# Tuning an antibody against a TGS domain-containing protein

The starting design is an antibody Fv that sits across a helix and neighbouring loops of a TGS domain-containing protein from Gammaproteobacteria. All structures and binding outcomes here are computed, not measured.

Target: LAHGSNPEEFLEHTKLELFSDQVYCFTPKGRLIALPRKAICIDFAYAVHTDIGNHCSRARINGVERPLVTELQNGDGVALA

Starting design: VH: QVHLEESGGGLVKPGGSLRLSCVASGFTSDEYFISWIRQAPGKGLEWLSYIFIEEGYASNADSMKGRFTISRDNARSSLYLQVHSLRVEDTAVYYCARIDYSGPHPSKYFSHWGQGTLVTVSS VL: QSALTQPPSASGTPGQRVTISCSGSSSNIGRNLVHWYQQLPGTAPKLLIYSNNKRPSGVPDRFSGSRSGTSASLAISGLRSEDEADYYCAAWDVSTGEAVFGTGTKVTVL

Predicted structure:
Amino acid sequence: LAHGSNPEEFLEHTKLELFSDQVYCFTPKGRLIALPRKAICIDFAYAVHTDIGNHCSRARINGVERPLVTELQNGDGVALA
Amino acid sequence: QVHLEESGGGLVKPGGSLRLSCVASGFTSDEYFISWIRQAPGKGLEWLSYIFIEEGYASNADSMKGRFTISRDNARSSLYLQVHSLRVEDTAVYYCARIDYSGPHPSKYFSHWGQGTLVTVSS
Amino acid sequence: QSALTQPPSASGTPGQRVTISCSGSSSNIGRNLVHWYQQLPGTAPKLLIYSNNKRPSGVPDRFSGSRSGTSASLAISGLRSEDEADYYCAAWDVSTGEAVFGTGTKVTVL
Repeated sequence: LAHGSNPEEFLEHTKLELFSDQVYCFTPKGRLIALPRKAICIDFAYAVHTDIGNHCSRARINGVERPLVTELQNGDGVALA
Repeated sequence: QVHLEESGGGLVKPGGSLRLSCVASGFTSDEYFISWIRQAPGKGLEWLSYIFIEEGYASNADSMKGRFTISRDNARSSLYLQVHSLRVEDTAVYYCARIDYSGPHPSKYFSHWGQGTLVTVSS
Repeated sequence: QSALTQPPSASGTPGQRVTISCSGSSSNIGRNLVHWYQQLPGTAPKLLIYSNNKRPSGVPDRFSGSRSGTSASLAISGLRSEDEADYYCAAWDVSTGEAVFGTGTKVTVL
């Protein structure tokens, strides 16, 4: 699965249920992460793994470095450092 | 050891204002979300807001909009909840609590709580 | 703001097992983790169970939690007089981004 892929295309291929009241983001390896509304990069980091949340200091959203408190949008690809 | 201490409660007439304080110690408080939660007498718990102190990012319950403002001081040693236009319904014990995360789901929980400060709104 | 539904009370004799239910919706318990707080009389709440079934350090293993569907349950085995308290479930609601607490259950030790 491609990082940053169109969420509707991804869900169509995997037949996953898309809840319109959530935000869906991708890891660099293409893992789909479902997050609450108003979620920020810190929330994404912890959703991936507690250790990543505890130790990450930077985030890239769709290849652009952003603060960890940046609010995420549906379809965002998020890479953590 | 993690410690949170609220202050600023008291007796206030309807329409008045108060500023509640939360002082955190025993951890690097600007690296955590800190939340305000209240409990009316004989009632349950109600989440009000949280703030990530380092960045000043805050999120508030819809019920707080227009009357409650969460903020921090520049030294990041204190967290404040400003309550305006107080009503009898705002009578409650107000707690501050540290938010911790746990996986594998994006999950937040209130790991440590202060002892609370009582606000009484009465004529 | 919706509350998670709990029975208002539960009781048992020392040594018995007591369970407390917590009912929510697809936007909170159905899609997020459940946490439990104990509030002894006259004190602040204290974390009891987090992430459905995990105990923080210092919480005895007679406290356990579970989640199924849109509901959760707290069990207290080997009930003791010091367990007399109010118990609250909680979860974040994914549709609002807000925390939601249960209505609370008073446990009485007979």

H: and L: mark the antibody's heavy and light chains, each numbered sequentially, and residues without a prefix belong to the target. H:F33, H:F52, H:E55 and H:Y57 cover a hydrophobic patch formed by I40, I42 and V69. CDR-H3 lies along the helix, where H:Y101 and H:K108 both engage D43. The light chain meets the loops around D21 and P36.

Each mutant is built from and compared with the reference, the best design so far.

## The heavy-chain face

Problem: H:S59 in CDR-H2 only grazes K38. What does H:S59->Y do?

Solution: The swap is predicted to weaken binding and is dropped. The mutant cannot be placed reliably on the target, so crowding by the large ring is only a guess.

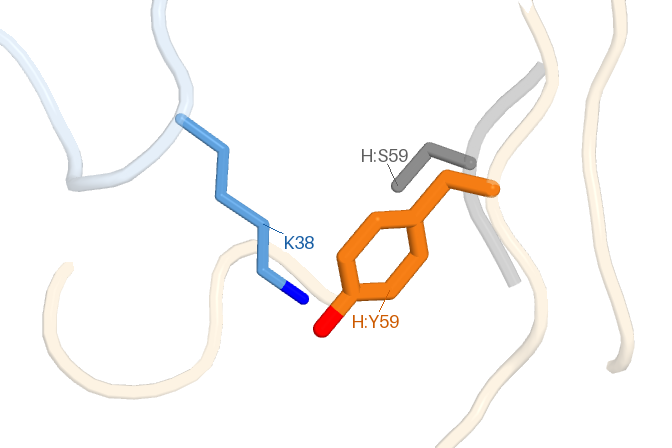
H:S59->Y beside K38, overlaid on the reference pose, with the old side chain gray, the new one orange and target residues blue. The close-ups each come from a single predicted structure, whose polar contacts are dashed; the text goes by what most predictions agree on, which may be fewer bonds.

Problem: H:Y101 rests against I42, D43 and Y46 and hydrogen-bonds to D43. How does H:Y101->W fare?

Solution: It is expected to reduce affinity, so tyrosine stays. No trustworthy pose emerges, but tryptophan is bulkier and lacks the hydroxyl, and either difference could matter here.

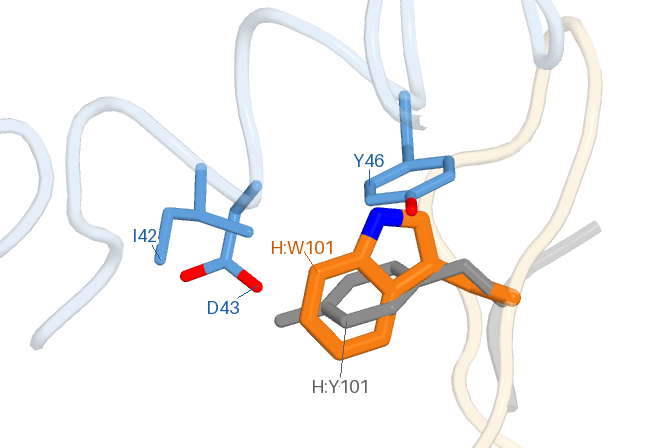
H:Y101->W overlaid on the reference pose, with I42, D43 and Y46.

Problem: H:F52 in CDR-H2 lies against I42 and V69. What follows from H:F52->Y?

Solution: The modelled interface improves greatly, and this mutant becomes the reference. Tyrosine touches the same two residues, so the contacts do not explain the gain. Its hydroxyl may suit a partly exposed edge of the patch.

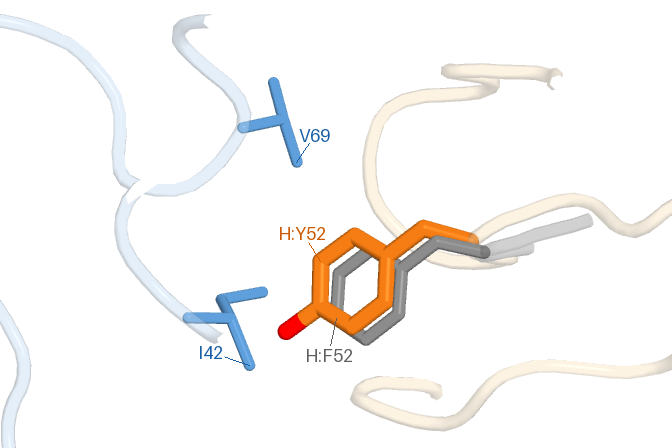
H:F52->Y with I42 and V69.

Problem: H:S102 in CDR-H3 has no persistent contact with the target. Does H:S102->A matter?

Solution: It is predicted to be advantageous and is carried forward. Alanine has no lasting contact either, but H:H105 gains a backbone-to-backbone hydrogen bond with Y46, H:P106 reaches P36, and L:E98 forms a salt bridge with K38. The swap probably acts through the way the loop settles.

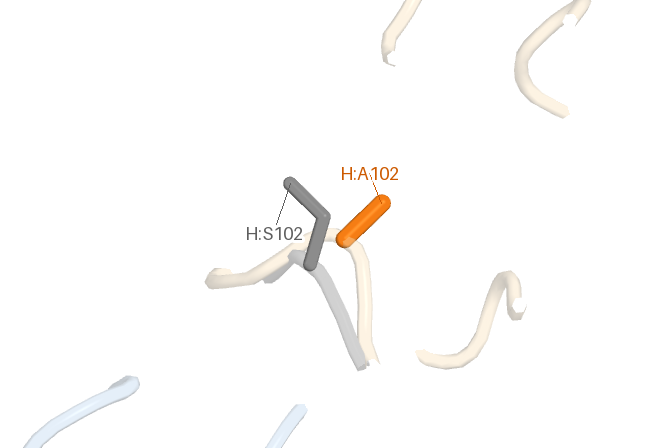
H:S102->A, with no target residue near enough to draw.

Problem: H:Y101 hydrogen-bonds to D43 beside I42 and Y46. L:R31 in CDR-L1 touches F19, forms a salt bridge with D21 and hydrogen-bonds to Q22. What about H:Y101->F + L:R31->K?

Solution: The pair is predicted to be very damaging and is discarded. Phenylalanine keeps I42 and Y46 but loses D43, while lysine retains only the bond to Q22. Contacts shift elsewhere too: H:Y57 gains a bond to E71, for example, while the links from H:H105 to Y46 and L:E98 to K38 vanish. This mutant alone cannot divide the blame between the swaps.

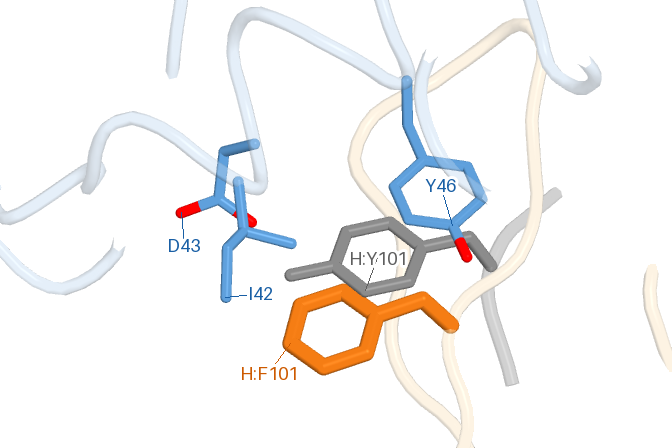
H:Y101->F with I42, D43 and Y46.

## The light chain and the target's loops

Problem: L:T96 in CDR-L3 brushes R37 and K38. What is the effect of L:T96->S?

Solution: The swap is predicted to be tolerated, without a gain, and the reference stands. Serine makes the same faint contacts, suggesting that threonine's methyl group contributes little.

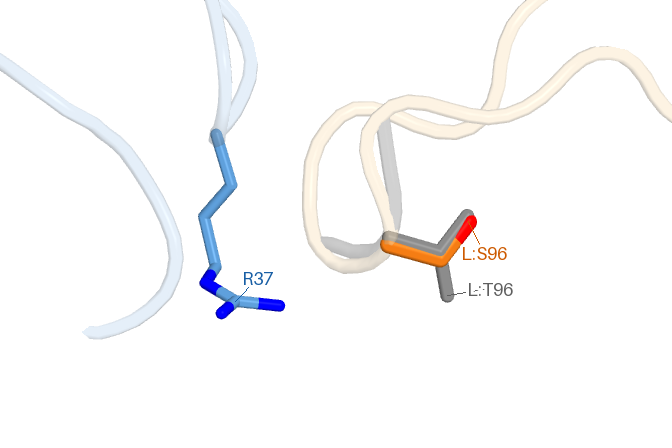
L:T96->S beside R37.

Problem: L:R31 engages F19, D21 and Q22. How does the design respond to L:R31->E?

Solution: The modelled interface deteriorates sharply, so arginine remains. Glutamate merely skims Q22. The likely cause is the charge reversal, which removes the salt bridge and puts one acid near another, D21.

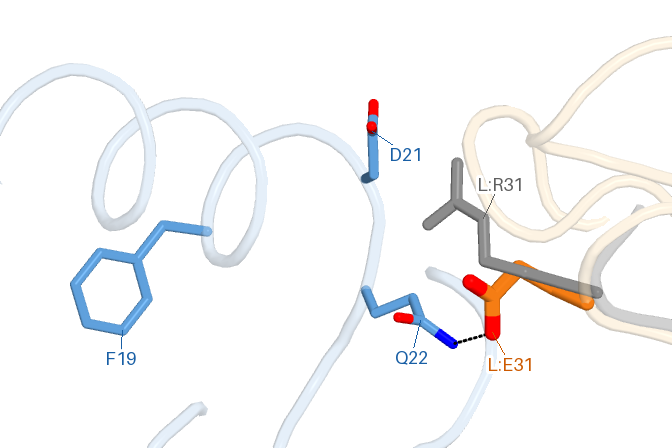
L:R31->E with F19, D21 and Q22.

Problem: L:D93 in CDR-L3 makes glancing contact with P36. What happens with L:D93->T?

Solution: Predicted binding weakens, and the swap is left behind. Threonine still grazes P36, but the salt bridge from L:E98 to K38 is lost. Aspartate may help shape the loop that presents L:E98.

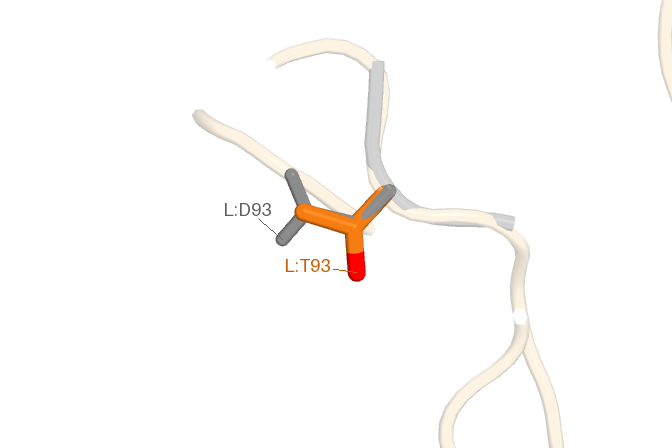
L:D93->T, with no target residue close enough to show.

## The heavy-chain loops near Y46 and V69

Problem: H:E54 in CDR-H2 has no regular target partner, and H:P104 in CDR-H3 lightly touches the stretch from Y46 to T50. What does H:E54->K + H:P104->G bring?

Solution: Together they are expected to enhance affinity, and both enter the reference. H:K54 also lacks a partner, while H:G104 takes over the backbone hydrogen bond to Y46 from H:H105. Glycine is flexible and has the amide hydrogen that proline lacks, which may help the loop fit the helix. Neither swap is tested alone, so the charge change may also contribute.

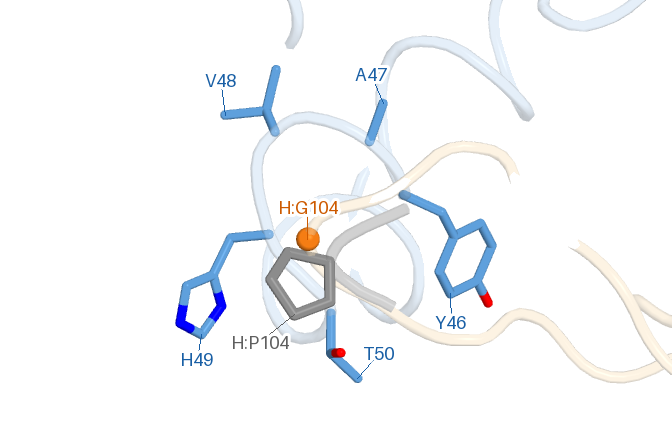
H:P104->G with Y46, A47, V48, H49 and T50.

Problem: H:E55 in CDR-H2 leans on V69. What comes of shortening it with H:E55->D?

Solution: This is predicted to weaken binding greatly and is not kept. Aspartate leaves V69 for a salt bridge with R66, and the H:N60 backbone bonds to K38. Across the interface, L:R31 loses F19 and D21. The antibody appears to shift, giving up more than the new salt bridge returns.

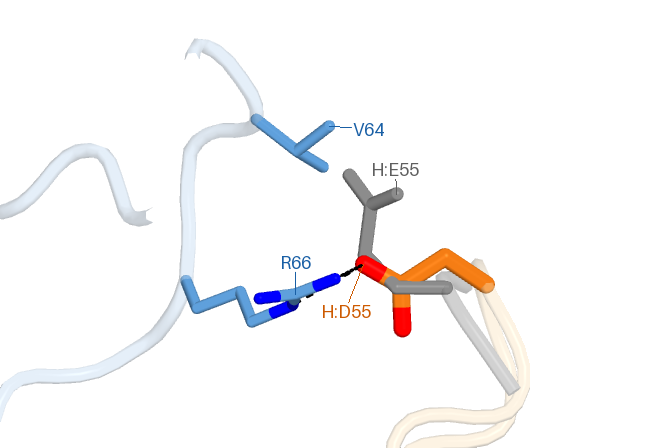
H:E55->D with V64 and R66, the reference antibody overlaid on the mutant's pose.

Problem: H:E55 contacts V69, whereas H:D100 in CDR-H3 makes no consistent target contact. How does H:E55->D + H:D100->L compare with the reference?

Solution: Predicted binding is about level, and neither swap is adopted. Here H:D55 stays on V69, and H:L100 finds no stable partner. Leucine seems to offset the cost of the shorter acid, though the contacts do not show how.

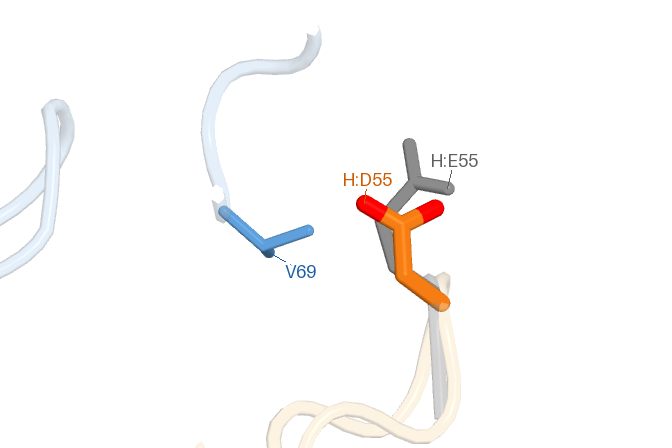
H:E55->D beside V69.

## Polar side chains on both chains

Problem: L:R31 touches F19, pairs with D21 and hydrogen-bonds to Q22. What does L:R31->K do alone?

Solution: It is predicted to be neutral, and the reference keeps arginine. Lysine preserves the D21 salt bridge and rests against Q22, so positive charge seems to matter more than contact with F19. That casts suspicion on H:Y101->F in the earlier pair, although the reference has changed since then.

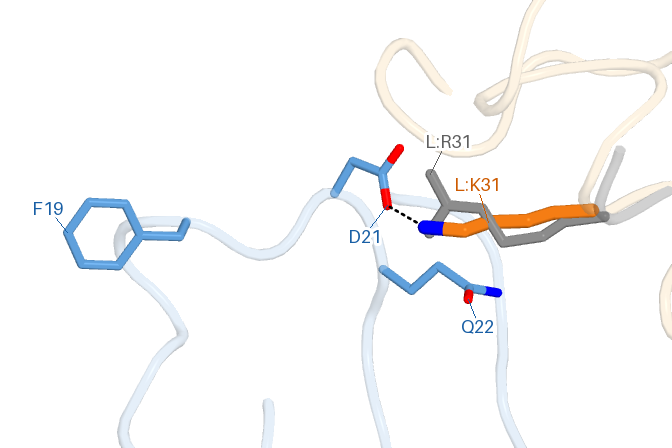
L:R31->K with F19, D21 and Q22.

Problem: H:E55 sits against V69, while L:K54 in CDR-L2 has no lasting target contact. What results from H:E55->D + L:K54->E?

Solution: A large loss of affinity is expected, and the pair is set aside. There is no dependable pose to interpret. H:E55->D alone is already predicted to be very damaging, so the role of the light-chain swap is unknown.

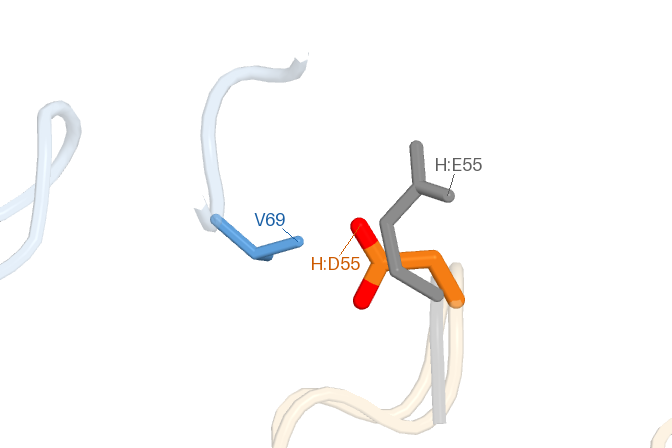
H:E55->D near V69, overlaid on the reference pose.

Problem: H:S59 just reaches K38. How does H:S59->A turn out?

Solution: The modelled interface is about as good as before, and the reference is unchanged. Alanine makes no sustained contact. Serine's touch on K38 therefore looks dispensable, and the earlier tyrosine result more likely reflects bulk.

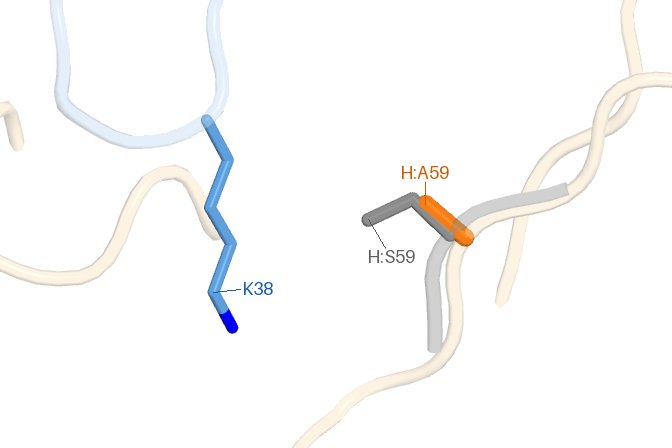
H:S59->A near K38.

Problem: H:Y101 spans I42, D43 and Y46, with a hydrogen bond to D43. What does H:Y101->S change?

Solution: The swap is predicted to be severely damaging and is rejected. Serine contacts only Y46. It has a hydroxyl, but is presumably too short to carry it to D43 or to cover I42.

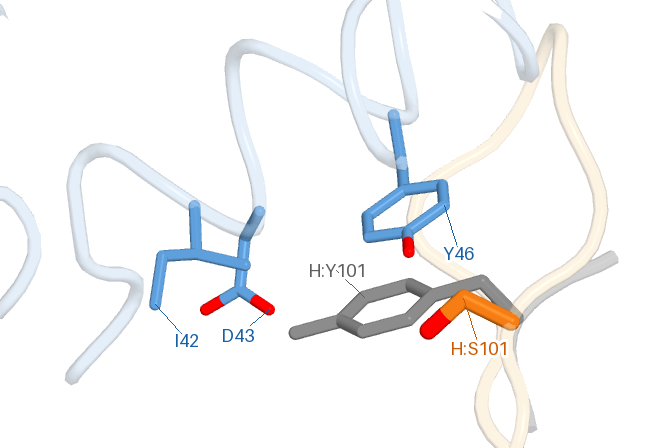
H:Y101->S with I42, D43 and Y46.

## The whole interface

The best design carries H:F52->Y + H:E54->K + H:S102->A + H:P104->G. Its interface is modelled with confidence, and it is predicted to bind far better than the starting design.

Final design: VH: QVHLEESGGGLVKPGGSLRLSCVASGFTSDEYFISWIRQAPGKGLEWLSYIYIKEGYASNADSMKGRFTISRDNARSSLYLQVHSLRVEDTAVYYCARIDYAGGHPSKYFSHWGQGTLVTVSS VL: QSALTQPPSASGTPGQRVTISCSGSSSNIGRNLVHWYQQLPGTAPKLLIYSNNKRPSGVPDRFSGSRSGTSASLAISGLRSEDEADYYCAAWDVSTGEAVFGTGTKVTVL

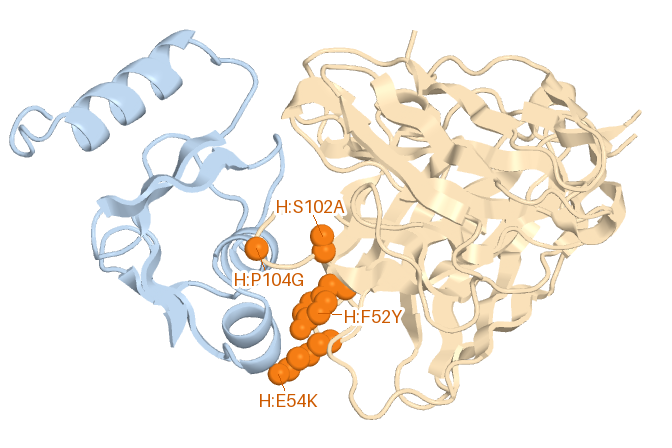
The final complex, with the target pale blue, the antibody pale orange and side chains that differ from the start as orange spheres.

The predictions favor aromatic cover over I40, I42 and V69, supplied by H:F33, H:Y52 and H:Y57, with tyrosine much preferred to phenylalanine at H:52 and glutamate alongside at H:55. At the helix they favor H:Y101, which combines ring packing with a hydrogen bond to D43, the acid that H:K108 also pairs with. Nearby, small residues at H:102 and H:104 appear to suit a backbone bond to Y46, though the glycine is tested only together with H:K54.

Around this core, the favored design matches the target's charges, with arginine or lysine at L:31 facing D21, and L:E98 and H:D62 facing K38. The predictions argue against replacing H:Y101, putting an acid at L:31, adding a large ring at H:59, exchanging L:D93 for threonine, or shortening H:E55 on its own.